Our target is a thiol-disulfide isomerase/thioredoxin.

Here is its sequence: MRQQPDGTGGARLDPTALGIGALGRRATLVQFSSAFCQPCRATRRILHEVSAMVAGVGHAEIDAEEHLGLVRELDIVRTPAVLVLDAAGREVGRAYGQPRTADVIAALGAAVAEGEEGEEGDPADGGGGAARAASPDSAPPPRD

And here is the starting antibody Fv, with each chain numbered sequentially: VH: QITLKESGPTLVKPTQTLTLTCTVSGFSLTSAKVHWIRQPPGKALEWLGVIYGEGGTRYNAAFMSRLTITKDNSKNQVVLTMNNMDPVDTATYYCARTAKLDLKFDYWGQGTLVTVSS VL: DIQMTQSPSSLSASVGDRVTITCKASQDIDGDVAWYQQKPGKAPKLLIYDASTRHTGVPDRFSGSGYGTDFTFTISSLQPEDIATYFCQQYLYSPLTFGQGTKLEIK

Modelled complex:
Amino acid sequence: MRQQPDGTGGARLDPTALGIGALGRRATLVQFSSAFCQPCRATRRILHEVSAMVAGVGHAEIDAEEHLGLVRELDIVRTPAVLVLDAAGREVGRAYGQPRTADVIAALGAAVAEGEEGEEGDPADGGGGAARAASPDSAPPPRD
Amino acid sequence: QITLKESGPTLVKPTQTLTLTCTVSGFSLTSAKVHWIRQPPGKALEWLGVIYGEGGTRYNAAFMSRLTITKDNSKNQVVLTMNNMDPVDTATYYCARTAKLDLKFDYWGQGTLVTVSS
Amino acid sequence: DIQMTQSPSSLSASVGDRVTITCKASQDIDGDVAWYQQKPGKAPKLLIYDASTRHTGVPDRFSGSGYGTDFTFTISSLQPEDIATYFCQQYLYSPLTFGQGTKLEIK
């Protein structure tokens, strides 16, 4: 899973606009999926397991084929796509393709650490682990 | 209460075009996928295709050249059109839905038997 | 296309028996398997999805397991109302494909 150390992490995503119930208290994993997508189903399992292991982390899955407007607005270019949101709903990471479990855990750790830094008032080095790409070998589903 | 019901002709001659209508109730066609599936007598189910809530379609390649699925969201109707019918197309035709990304079918219509005979 | 090979094609068992039906996929399909019950003249009903998850309202005697190519469906204690044909379905690859079914009868 790639983290984005700068640039795009400022935009706040409203859970209502995403069509999801609520953000996780500490972080949210938002998955965009399509039907007939093996890596999408594998990603669902990975993200569900990780969100169950880490308190305060939500997992929401959005059907990209039923939300084409949102897909365009967020520039989702293929499925699966995994967005990591912090507690405030800001996108702090994005990856395409089936992620490895370890990469998801690392991205969540970074997202949670940023939120907790704000409370402590003392900035940790907030940075800057190397981004890891989820595999891009997942194809978006063909359209007829 | 979620329901799907197939309607249309029960007898079709070879080479003719079959048109079947699936009328749905209890859910919106904009928020669900509706599939067509058939079962030849005594044989396995065959998936024909799907129409998505946003209107996109995907077809089984074996039928793609003669198969069209359309819908009218305001009439709660999904329509299967299948050209150039042949006696091997004799089957019970079902419409079914999925409400999630997984392609498992939680609600089915009762089915309609279509016989194709010369 | 993914072939789903079911066995046995028919099965006769007594009330209370443990019944096992298998389904083998021609390629690895992870756990993307559903099992259906179909009674004569009726549409299929979903029993199991994701290989092992019971659909809402399905009695505990029905279970499933497997991953990859080999899948098992079990009725732990057969009841008279379980007379039906049972199908597996894969849903990882297009087109969706189904087993030919196992006809279950009670002696």

Every structure and every effect on binding here is a computer prediction, not a measurement.

## Mutant 1: VH K33→R

We begin in CDR-H1, where VH K33 forms salt bridges with the target's D63 and E66. When you put arginine there, predicted affinity falls.

The mutant has no reliable bound pose. Arginine keeps the positive charge, so perhaps its broader tip fits these acids less well. The starting design remains the running best.

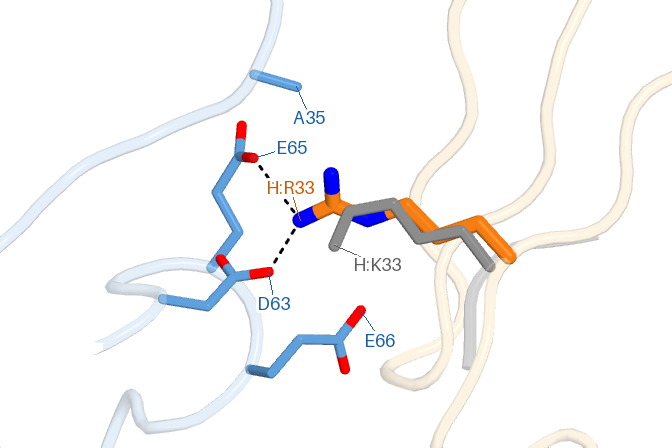
VH K33→R near target D63, E65 and E66, with the old side chain gray, the new one orange and target residues blue. Only one of the repeated predictions is pictured each time, with dashes for its possible hydrogen bonds; only those that persist from model to model count as bonds in the text.

## Mutant 2: VH L101→N

In CDR-H3, VH L101 rests against the target's S33, S34, E61 and D63. What does asparagine mean for complex formation? A predicted loss.

The antibody can no longer be placed with confidence. Asparagine is close to leucine in size but polar, which suggests that this spot favors nonpolar packing, even among polar target residues. We keep leucine.

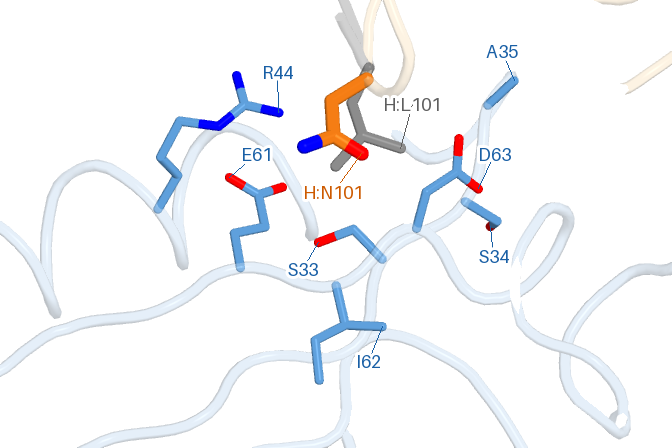
VH L101→N beside target S33, S34, E61 and D63.

## Mutant 3: VL S94→F

VL S94, in CDR-L3, lies against the target's F36. We alter it to phenylalanine, and the modelled grip on the target loosens.

No dependable pose emerges. Aromatic rings can stack, but several binder residues already surround target F36, and there may be no room for another ring. Serine stays.

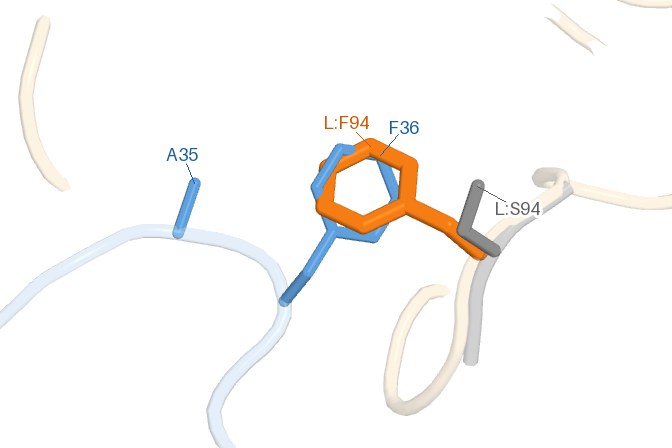
VL S94→F, laid onto the earlier design's pose, with target A35 and F36.

## Mutant 4: VH Y52→N

Over in CDR-H2, VH Y52 leans on the target's E65, and this mutant replaces it with asparagine. Our note on the prediction reads: probably a worse binder.

The pose is too uncertain to read contacts from. A short amide presumably cannot replace the broad surface of the ring, so we hold on to tyrosine.

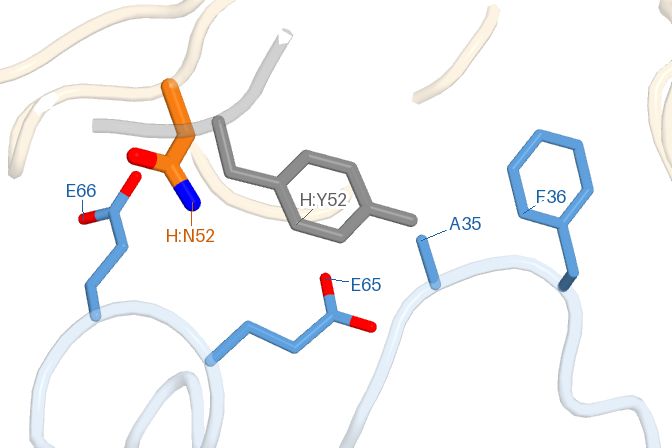
VH Y52→N with target F36, E65 and E66.

## Mutant 5: VH E54→A

In the same loop, VH E54 makes a backbone hydrogen bond to the target's E66 and touches both that residue and target L68. Put alanine in its place, and computed affinity rises.

Alanine keeps the hydrogen bond and the packing with E66, giving up L68. Trimming the side chain may relieve crowding, or repulsion between neighboring acids. This mutant becomes the running best.

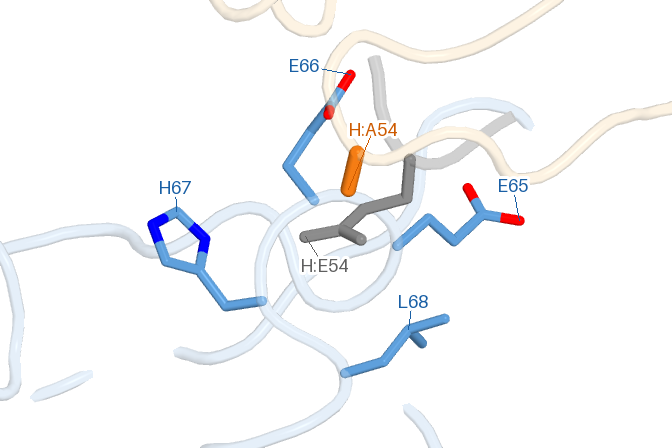
VH E54→A alongside target E65, E66, H67 and L68.

## Mutant 6: VH A54→R

Now take that alanine, with its backbone bond and packing against target E66, and make it arginine. The predicted consequence for the complex is a loss.

We get no trustworthy pose. If charge were the whole story, arginine should do well beside an acid. Since alanine beats both glutamate and arginine, small size seems to matter more. Alanine carries forward.

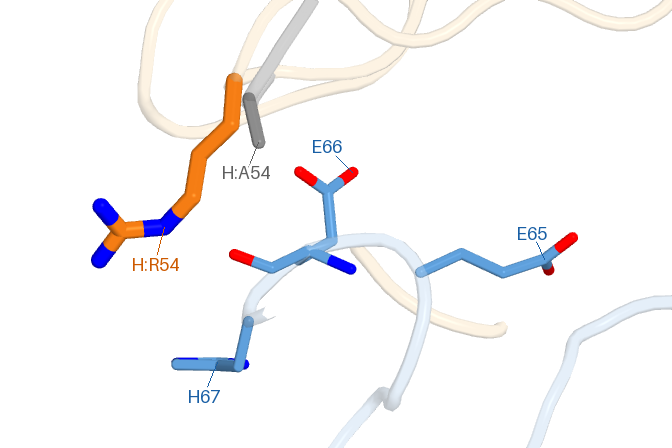
VH A54→R, overlaid on the earlier design's pose, near target E65, E66 and H67.

## Mutant 7: VH G56→L

VH G56, also in CDR-H2, has no consistent contact with the target. We change it to leucine, and the predicted grip tightens greatly.

The leucine packs against target E65, and the binding pose shifts. Glutamate has a short hydrocarbon stem beneath its charge, and leucine plausibly covers surface that glycine leaves bare. VH G56→L joins VH E54→A in the running best.

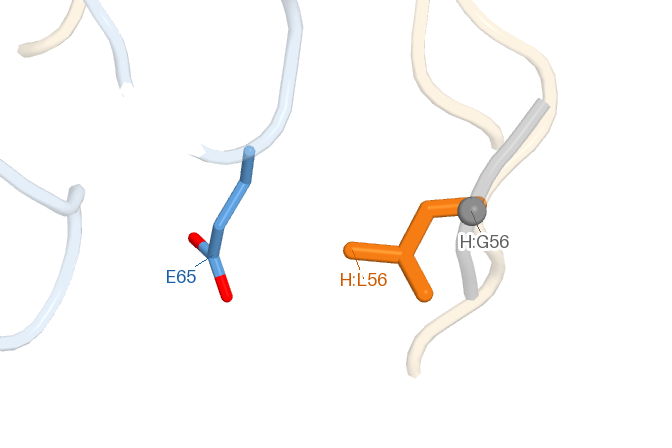
VH G56→L next to target E65.

## Mutant 8: VH L103→Y

Back in CDR-H3, VH L103 nestles against the target's A35 and F36. With tyrosine there, the computed verdict is probably a much worse binder.

Tyrosine still touches A35 but loses F36, and nearby VH L101 loses its contact with target S34. The larger, stiffer side chain appears to disturb packing along the loop. We stay with leucine.

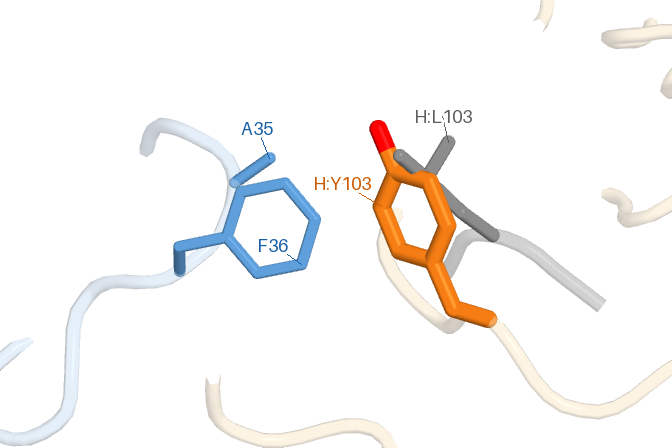
VH L103→Y with target A35 and F36.

## Mutant 9: VL G31→I

Here is another glycine without a lasting target contact, VL G31 in CDR-L1. When you put in isoleucine, predicted affinity roughly holds.

Isoleucine reaches the target's R41, and VL D50 gains a salt bridge to it, but VL L92 stops packing against that same arginine. The gains and the loss may simply cancel. The running best keeps its glycine.

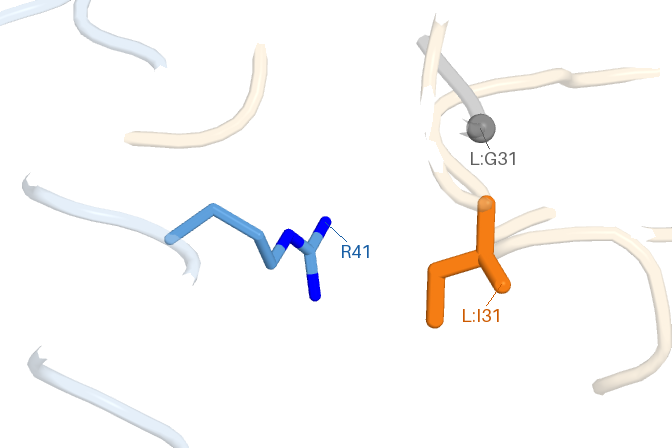
VL G31→I beside target R41.

## Mutant 10: VH K104→W

VH K104 sits in CDR-H3 and makes no stable contact with the target. And the effect of tryptophan on complex formation? A predicted gain.

Tryptophan makes no stable contact either, so the contacts don't explain this result. It might support the loop's shape, but that is a guess. We add VH K104→W to the running best.

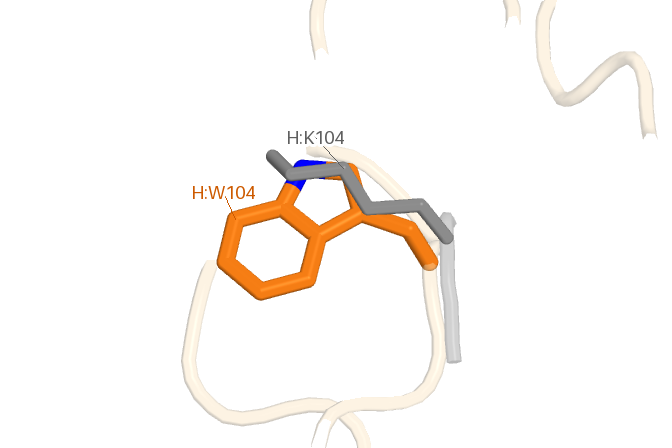
VH K104→W, with no target residue close enough to be drawn.

## Mutant 11: VH D102→I

In the running best, VH D102 of CDR-H3 forms salt bridges with the target's R41 and R44. We swap it for isoleucine, and the modelled grip loosens sharply.

Isoleucine finds no steady partner, and the pose moves. Target R45 also loses its salt bridge with VL D30 and its hydrogen bond with the framework residue VL Y67. The aspartate likely helps position both chains against this arginine-rich helix, and we retain it.

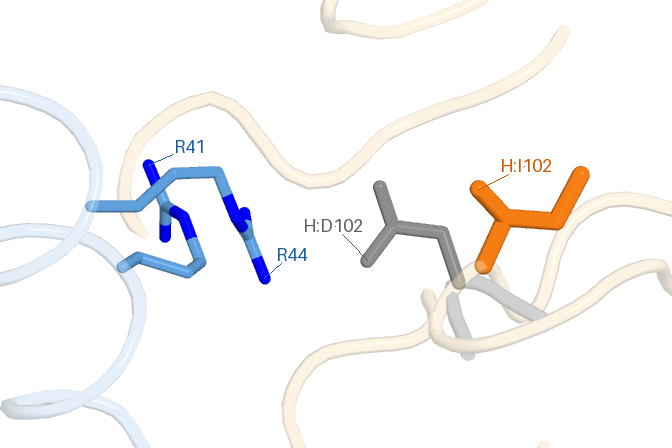
VH D102→I near target R41 and R44.

## Mutant 12: VH K33→S

We return to VH K33, which pairs its charge with target D63 and E66 and now also packs against E66. With serine in its place, we mark the prediction as probably a far weaker binder.

No convincing pose is found. Serine is short and uncharged, and since arginine also fares worse, the site seems to need lysine's shape along with its charge. Lysine stays.

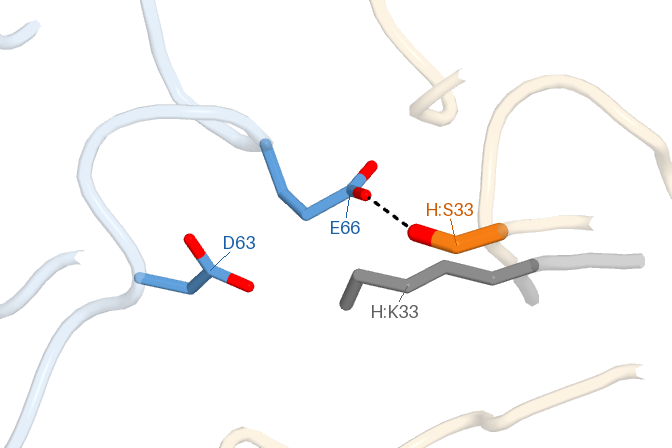
VH K33→S with target D63 and E66.

## Mutant 13: VL S94→N

VL S94 still sits against the target's F36. Put asparagine there, and expected affinity stays about where it is.

Asparagine makes the same contact. Set beside the phenylalanine mutant, this suggests that the position accepts a modest polar side chain but has little room for bulk. The running best keeps serine.

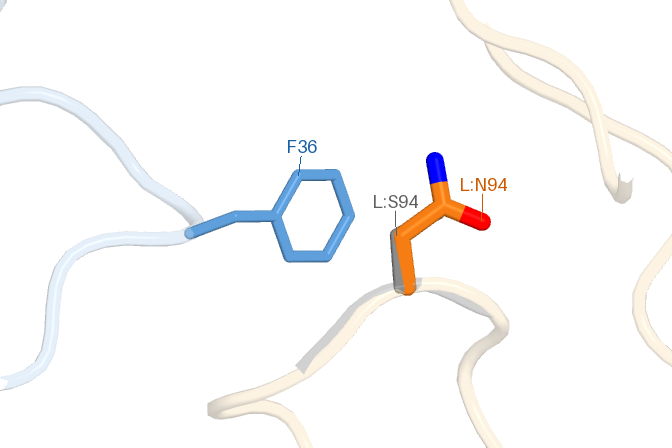
VL S94→N next to target F36.

## Mutant 14: VH Y52→H

By now VH Y52 hydrogen-bonds to target E65 and packs against both E65 and E66. We alter it to histidine, and the computed grip becomes much looser.

Histidine keeps that packing but bonds to E66 instead, and the antibody shifts. VL Y93 gains a hydrogen bond to target Q38. Against that, VH K33 stops packing on target E66, VH R58 leaves target F36, and VH D102 loses its salt bridge with target R41. With asparagine also worse, tyrosine's size and reach may set the alignment of the wider interface. We keep it.

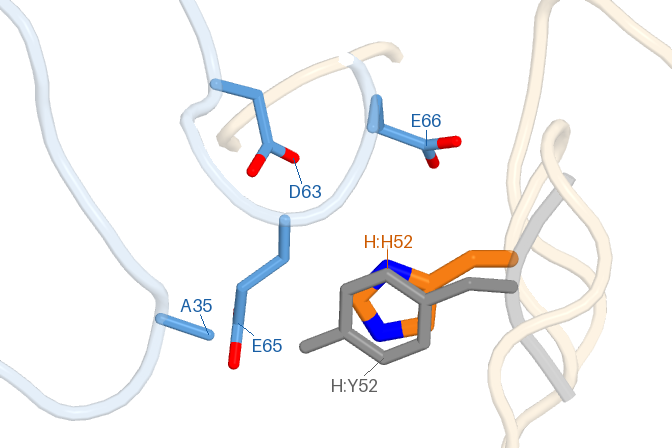
VH Y52→H among target A35, D63, E65 and E66.

## What the predictions favor

The overall best is mutant 10, carrying VH E54→A + VH G56→L + VH K104→W, and it is predicted to bind far better than the start.

Here is its sequence: VH: QITLKESGPTLVKPTQTLTLTCTVSGFSLTSAKVHWIRQPPGKALEWLGVIYGAGLTRYNAAFMSRLTITKDNSKNQVVLTMNNMDPVDTATYYCARTAKLDLWFDYWGQGTLVTVSS VL: DIQMTQSPSSLSASVGDRVTITCKASQDIDGDVAWYQQKPGKAPKLLIYDASTRHTGVPDRFSGSGYGTDFTFTISSLQPEDIATYFCQQYLYSPLTFGQGTKLEIK

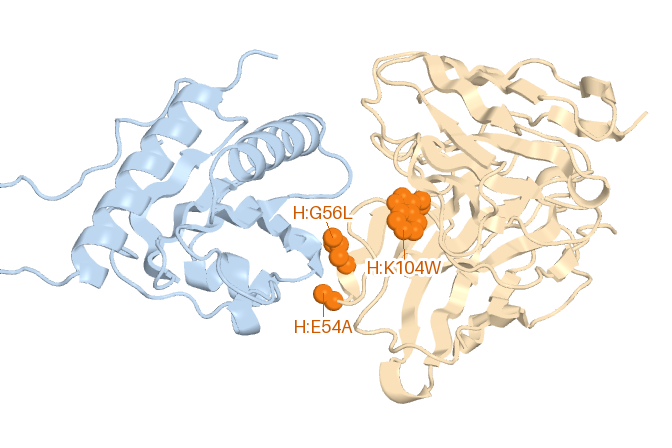
The whole final complex, with the target pale blue, the binder pale orange and side chains that differ from the start as orange spheres.

So what does this target want? The predictions favor matching charges: lysine at VH 33 for target D63 and E66, and aspartate at VH 102 for target R41 and R44. VL D30 and D32 also pair with that basic helix, though no mutant tests them.

Around target E65 and E66, they favor tyrosine at VH 52, a small alanine at VH 54 and leucine at VH 56. Along target S33 to F36, they favor leucines at VH 101 and 103, with serine or asparagine at VL 94. Tryptophan is preferred at VH 104, for reasons the contacts don't reveal.

And they steer us away from replacing VH K33 or D102, shrinking VH Y52, making VH 101 polar, putting a long charged side chain at VH 54, or crowding target F36 with aromatic rings.